User: The target is the flagellar assembly factor FliW from Sulfurimonas denitrificans.

Target sequence: MKFDVCVPILGFENVKEVTLEKIDDAFMRMESSNDEHISFTLINPFALREYDFEIPDATQKLLEIDEKSNILILNIAIIQTPVEDTVVNFIGPMIFNTDNNKAAQLVLSESTKYGVAEKISLYLKK

Starting nanobody, numbered sequentially: QWQLVESGGGLVQAGGSLRLSCTASGFIFSDYIMGWYRQTAGNEREWVALILNERYINYADSVKGRFTISRDNAKNTVYLQMNSLKPEDTAVYYCTARKIWDPRRLKYKYWGQGTPVTVSS

The predicted pose of the binder on its target:
């Protein structure tokens, strides 16, 4: 699946178009269409923890989201060796509208509940 | 028409065990992350556990090591094995489901009616 990035990924503002590819039940790969050196591993945050936030109206308008829209919520993960040291950005979820192929990074308001680099081992059994 | 039905609640002495079950219908069970919440009177619901599959399982700190979540996709059923029960585990326990790749509405979860658990001292 190919998506237009309507709100830039922080630190990667030149990435305007990405592809998503499923790895397994929890992970996806996101690759820049125009720079083969830029790729991200994304994880389904709802498979790891209790995770809840509101999408602001401005972001909903940019992505053209309504109550009938098909969206994916995925978080950037930095894969480590060993995998237990992998960290996940819970403050900056990626939002994908699969009906119109638009994507955005939403940066959540400061919350004492979520971290920018949380170790995945906190949420894995084994 | 979806449905989640909890069972297995009841009265038990402190230190005892209970096994809760939640049977799902009206949706493809293997497409869902299953979970348990609990609620005491006058308080907000507290998250207890979640399971995607055998690899992706997590628990609240208050129950870690005492409770085990599992699922049987052939039976459309999620379980919560509760061991070494304490009086503070007394609550109504709710089964919940969230689609793994759910594009609809961020907070869209199915909820059961709840099953009461009382742990006597």
């Amino acid at each position: 699946m190919k998506f237009d990035v309507c709100v830039p990924i922080l630190g990667f503002e030149n990435v305007k178009e990405v592809t998503l590819e499923k790895i397994d039940d929890a992970f996806m790969r996101m690759e820049s269409s125009n720079d083969e050196h830029i790729s991200f591993t994304l994880i389904n945050p709802f498979a790891l923890r209790e995770y809840d936030f509101e999408i602001p109206d401005a972001t909903q308008k940019l992505l053209e989201i309504d109550e009938k829209s098909n969206i994916l919520i995925l978080n950037i993960a930095i894969i480590q060796t060993p995998v237990e040291d992998t960290v996940v950005n819970f403050i900056g979820p990626m939002i994908f509208n699969t009906d119109n192929n638009k994507a955005a990074q939403l940066v959540l308001s400061e919350s004492t509940k979520y971290g920018v680099a949380e170790k995945i081992s906190l949420y894995l059994k084994k | 028409q979806w449905q989640l039905v909890e069972s297995g609640g009841g009265l038990v002495q402190a230190g005892g065990s209970l096994r809760l079950s939640c049977t799902a219908s009206g949706f493809i069970f293997s497409d869902y992350i299953m979970g348990w919440y609990r609620q005491t009177a006058g308080n907000e619901r507290e998250w207890v556990a979640l399971i995607l599959n055998e690899r992706y399982i997590n628990y609240a700190d208050s129950v870690k090591g005492r409770f085990t979540i599992s699922r049987d996709n052939a039976k459309n059923t999620v379980y919560l094995q509760m061991n070494s029960l304490k009086p503070e585990d007394t609550a109504v326990y709710y089964c919940t489901a969230r689609k793994i790749w759910d594009p609809r509405r961020l907070k869209y979860k199915y909820w059961g009616q709840g099953t009461p658990v009382t742990v006597s001292s």

Advisor: Every structure and binding outcome here is a computational prediction, not a measurement.

User: Where does the R98L/I100S mutant land relative to the starting parent sequence?

Advisor: Below it, in the predictions. In the parent's CDR3, R98 rests against target F46, and I100's backbone hydrogen-bonds to target N44. The mutant has no reliable pose, so neither mutation can be singled out.

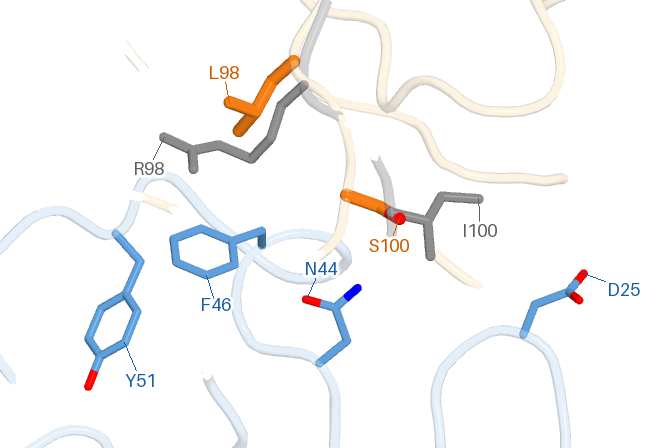
R98L/I100S near target D25, N44, F46 and Y51, with old side chains gray, new ones orange and target residues blue. Each close-up shows one of several predicted models, with close polar atoms joined by dashes; the text counts only contacts that most of the models share.

User: What happens to affinity with N58S/W101F?

Advisor: Predicted affinity falls. N58 in CDR2 hydrogen-bonds to the backbone of target L48 and touches Y123, while W101 in CDR3 covers target D25, A26, M28, N44 and L74. Smaller side chains may fit less well, but the mutant's placement is uncertain.

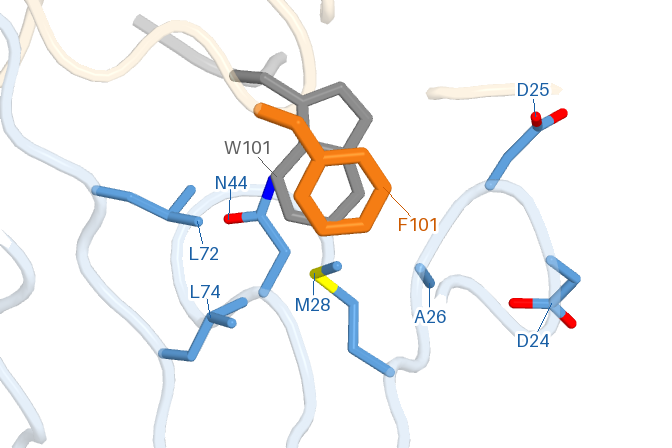
W101F beside target D25, A26, M28, N44 and L74.

User: Assume Y56F/N58T is introduced. Is binding predicted to drop?

Advisor: No, it is predicted to stay level, and the parent stays. F56 keeps tyrosine's contacts with target A26, L48 and L124 and adds F27. T58 hydrogen-bonds to the target backbone at L48 and Y123, suggesting that its hydroxyl can replace asparagine's amide.

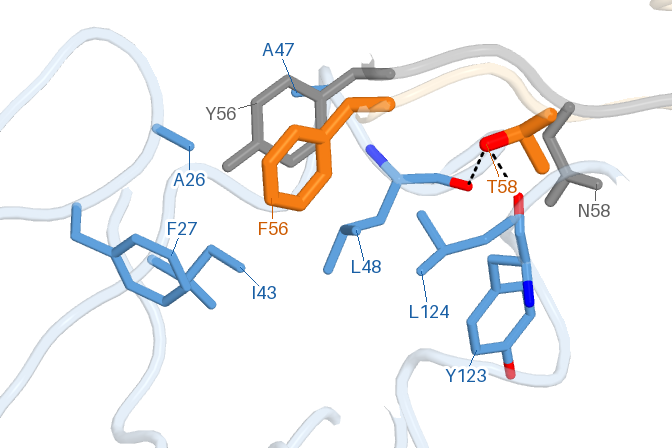
Y56F/N58T among target A26, F27, L48, Y123 and L124.

User: Does P103V/R105V outperform the parent sequence?

Advisor: Yes, slightly, in predicted binding, and it becomes the parent. In CDR3, V103 keeps proline's backbone hydrogen bond with target I71 but loses its packing on N70 and I71. Binder position 105 goes from grazing target E67 to grazing I71. Elsewhere, binder N53 and R104 gain hydrogen bonds to target D25 and the K68 backbone, respectively.

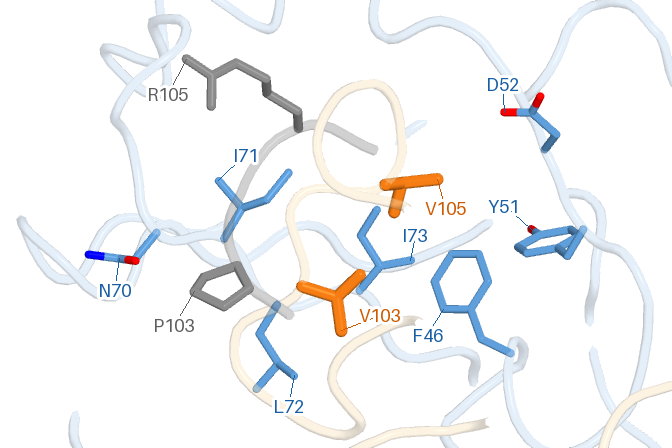
P103V/R105V near target N70, I71, L72 and I73.

User: Claim: N58E/W101I and the parent sequence bind about equally. True or false?

Advisor: False; the mutant is predicted to bind far worse and cannot be placed confidently. Glutamate cannot donate a side-chain hydrogen bond to the backbone of target L48, and isoleucine lacks the broad ring that covers target M28, L72 and L74. Either could matter.

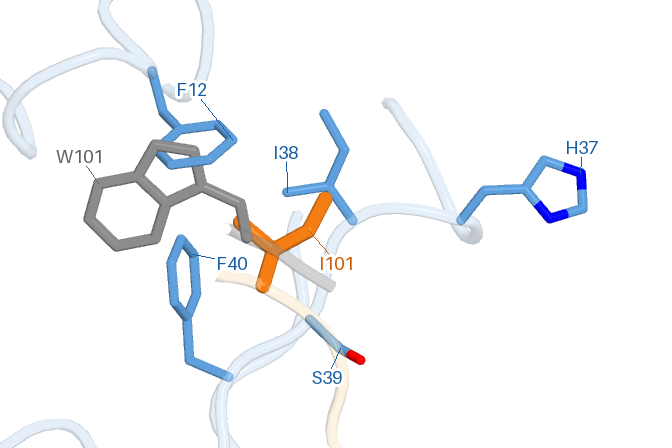
W101I, with the old binder overlaid on the new pose, near target F12, H37, I38, S39 and F40.

User: Where does V103I land relative to the parent sequence?

Advisor: On par, as modelled, so valine stays. Where valine makes a backbone bond with target I71, the larger isoleucine packs against F46, I71, L72 and I73. Binder N53 and R104 lose their bonds to target D25 and K68, perhaps offsetting that packing.

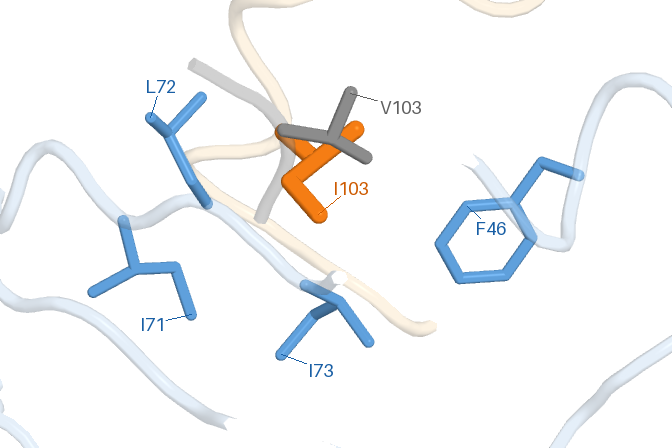
V103I against target F46, I71, L72 and I73.

User: What happens to affinity with D31S/V103P?

Advisor: Computed affinity holds steady, and neither mutation is kept. Position 31 in CDR1 makes no lasting target contact with either side chain. P103 preserves the backbone bond with target I71 and touches L72 and T98.

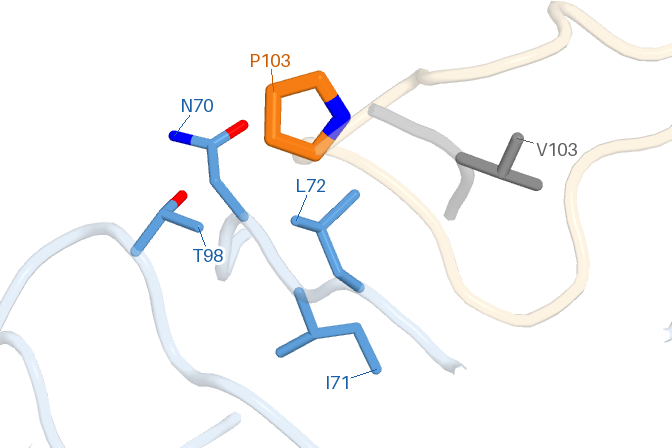
V103P, with the old binder overlaid on the new pose, near target N70, I71, L72 and T98.

User: Assume V103P is introduced alone. Is binding predicted to drop?

Advisor: Yes, it is predicted to drop. Proline keeps the backbone bond with target I71 and packs against N70 and I71, but binder Y56 loses contact with target L48, and binder N53 and R104 lose their bonds to target D25 and K68. The contacts do not explain why proline is tolerated alongside D31S.

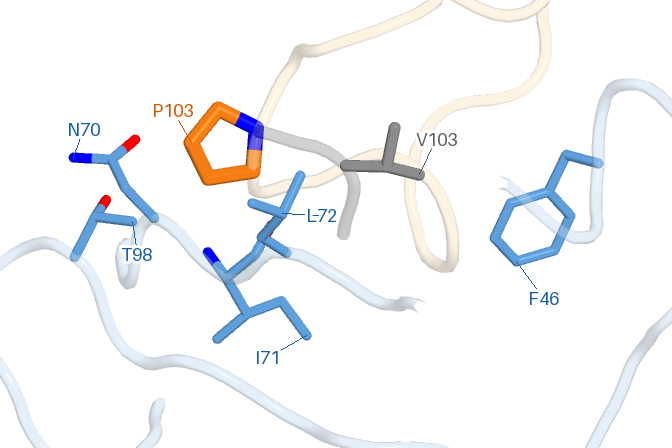
V103P beside target F46, N70, I71, L72 and T98.

User: Does W101F outperform the parent sequence?

Advisor: No, they are predicted to bind alike, so tryptophan stays. Phenylalanine retains target K22, D25, A26, M28, L72 and L74, losing only N44, so a smaller aromatic ring seems sufficient. This casts suspicion on N58S in the earlier pair, although the parent differs.

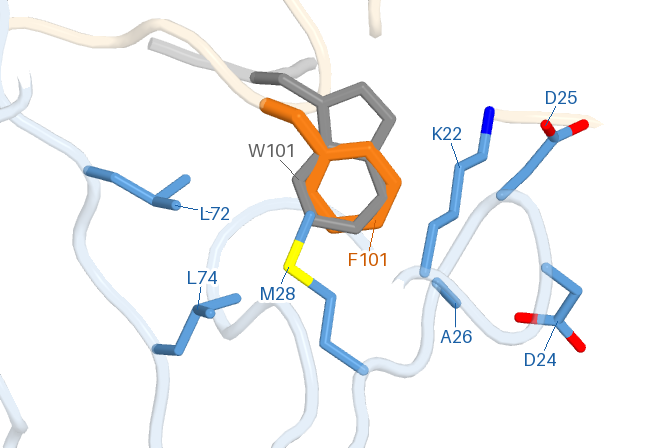
W101F among target K22, D25, A26, M28, L72 and L74.

User: Claim: Y56F/L106G and the parent sequence bind about equally. True or false?

Advisor: False; the mutant is predicted to bind better and becomes the parent. F56 adds target F27 to its contacts with A26, L48 and L124. In CDR3, G106 gives up leucine's packing on target F53 and only brushes D52. Glycine's flexibility may help the loop settle, as binder V103 now reaches target F46 and binder R104 bonds to the backbone of target D66.

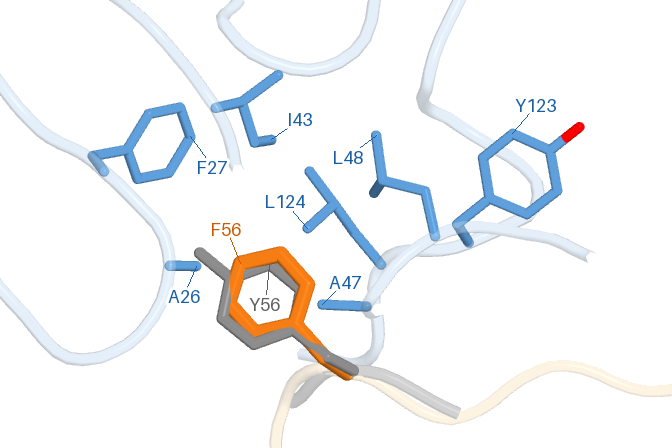
Y56F among target A26, F27, L48 and L124.

User: Where does R55W/I100L land relative to the parent sequence?

Advisor: Below it, by prediction. Like arginine, W55 in CDR2 only skims target L124 and K125. L100 keeps the backbone bond to target N44 and adds contact with D25. However, the neighboring binder W101 loses target L72 and L74, a plausible cost in hydrophobic packing.

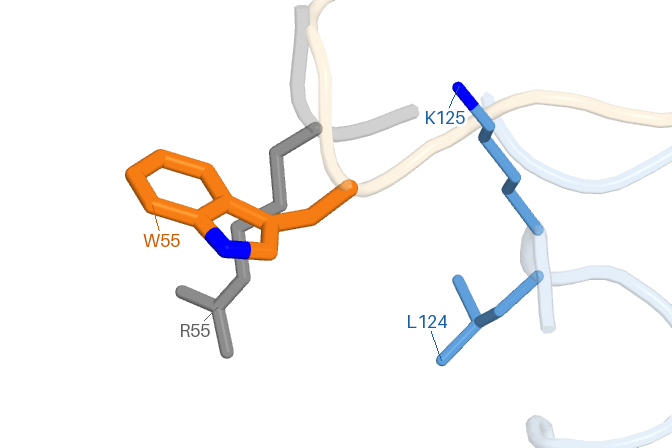
R55W beside target L124 and K125.

User: What happens to affinity with R98V/G106N?

Advisor: Predicted affinity falls sharply, and no dependable pose emerges. Valine may be too short to replace R98 against target F46, and asparagine may restrict the loop where G106 passes target D52. Both mutants replacing R98 fare worse, but neither isolates it.

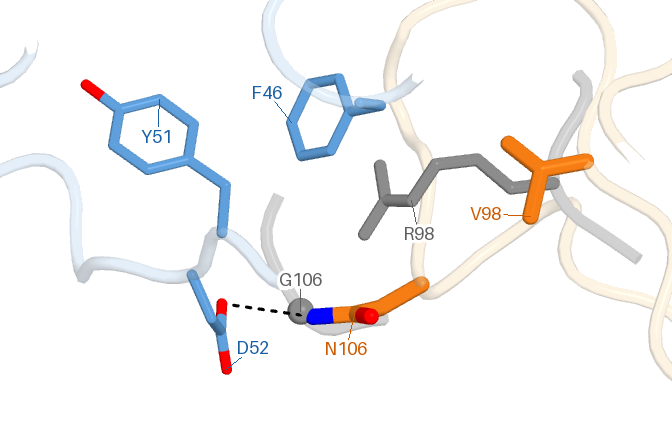
R98V/G106N near target F46, Y51 and D52.

User: Assume F56W/V105I is introduced. Is binding predicted to drop?

Advisor: Yes, it is predicted to drop steeply. In the parent, F56 fits against target A26, F27, L48 and L124, and V105 against target D52, F53 and I73. Both mutations add bulk, so crowding is possible, though there is no trustworthy pose to show it.

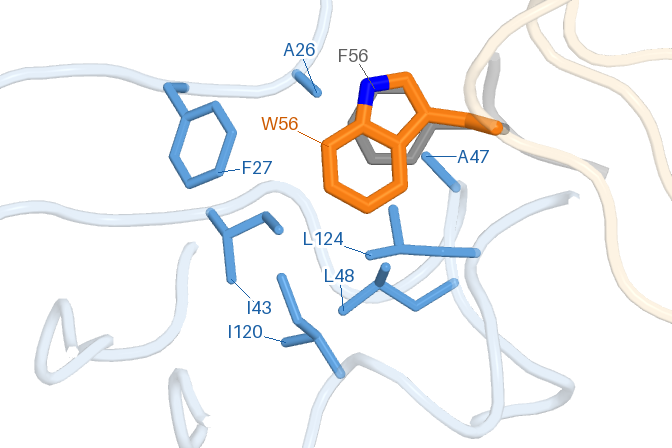
F56W near target A26, F27, L48 and L124.

User: Does D102E outperform the parent sequence?

Advisor: Yes, it is predicted to bind far better and becomes the parent. D102 in CDR3 touches target N70 and hydrogen-bonds to the I71 backbone. Glutamate, with the same charge and one more methylene, instead packs against and hydrogen-bonds to target T98. That reach may reseat the loop: binder V105 gains packing on target D66 and E67 and a backbone bond with S69.

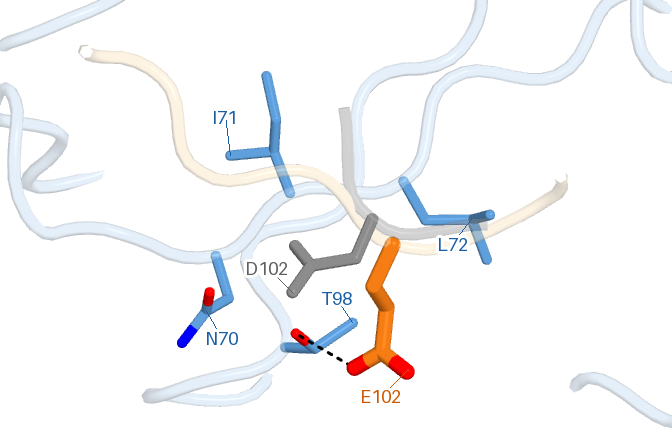
D102E beside target N70, I71, L72 and T98.

User: Claim: F56Y and the parent sequence bind about equally. True or false?

Advisor: True, as predicted binding is about equal, and phenylalanine stays. Both rings contact target A26, A47, L48 and L124, so the hydroxyl appears to matter little. This suggests that L106G drives the earlier paired gain, though it is never tested alone.

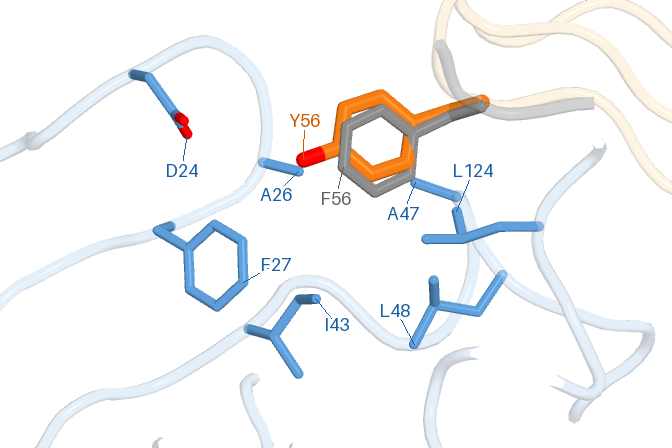
F56Y among target A26, A47, L48 and L124.

User: Which design ranks highest, and what does this target want from a binder?

Advisor: The Y56F/D102E/P103V/R105V/L106G mutant leads, with far better predicted binding than the start.

Its sequence: QWQLVESGGGLVQAGGSLRLSCTASGFIFSDYIMGWYRQTAGNEREWVALILNERFINYADSVKGRFTISRDNAKNTVYLQMNSLKPEDTAVYYCTARKIWEVRVGKYKYWGQGTPVTVSS

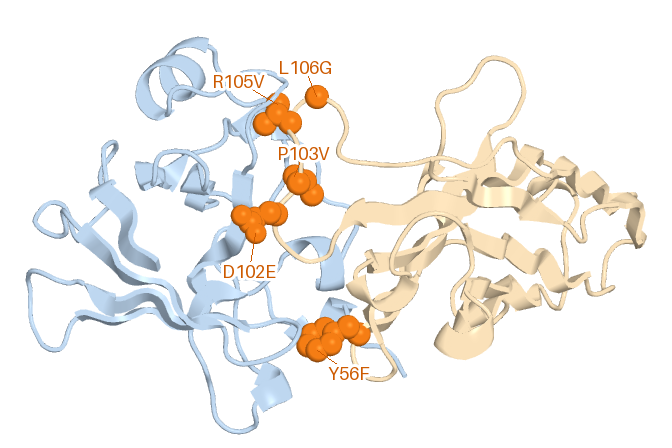
The final complex, with the target pale blue, the binder pale orange and side chains differing from the start as orange spheres.

In the binder's CDR3, the predictions most clearly favor glutamate at 102, long enough to reach target T98. They also favor valine or isoleucine at 103, with valine at 105 and glycine at 106 supported only by paired mutations. In the leading design, this stretch forms backbone hydrogen bonds with target I71, S69 and E67.

Aromatic rings carry much of the modelled packing: phenylalanine or tyrosine at binder 56 against target L48 and L124, and tryptophan or phenylalanine at binder 101 against target M28, L72 and L74. Binder 58 suits asparagine or threonine, bonding to the backbone of target L48. The unmutated binder residues I33, W47, L50 and L52 add packing along target F46 to E50.

The predictions favor keeping binder R98 against target F46 and avoiding V103P alone. They also disfavor R98L/I100S, N58S/W101F and R55W/I100L, and especially N58E/W101I, R98V/G106N and F56W/V105I, though the blame within each pair remains uncertain.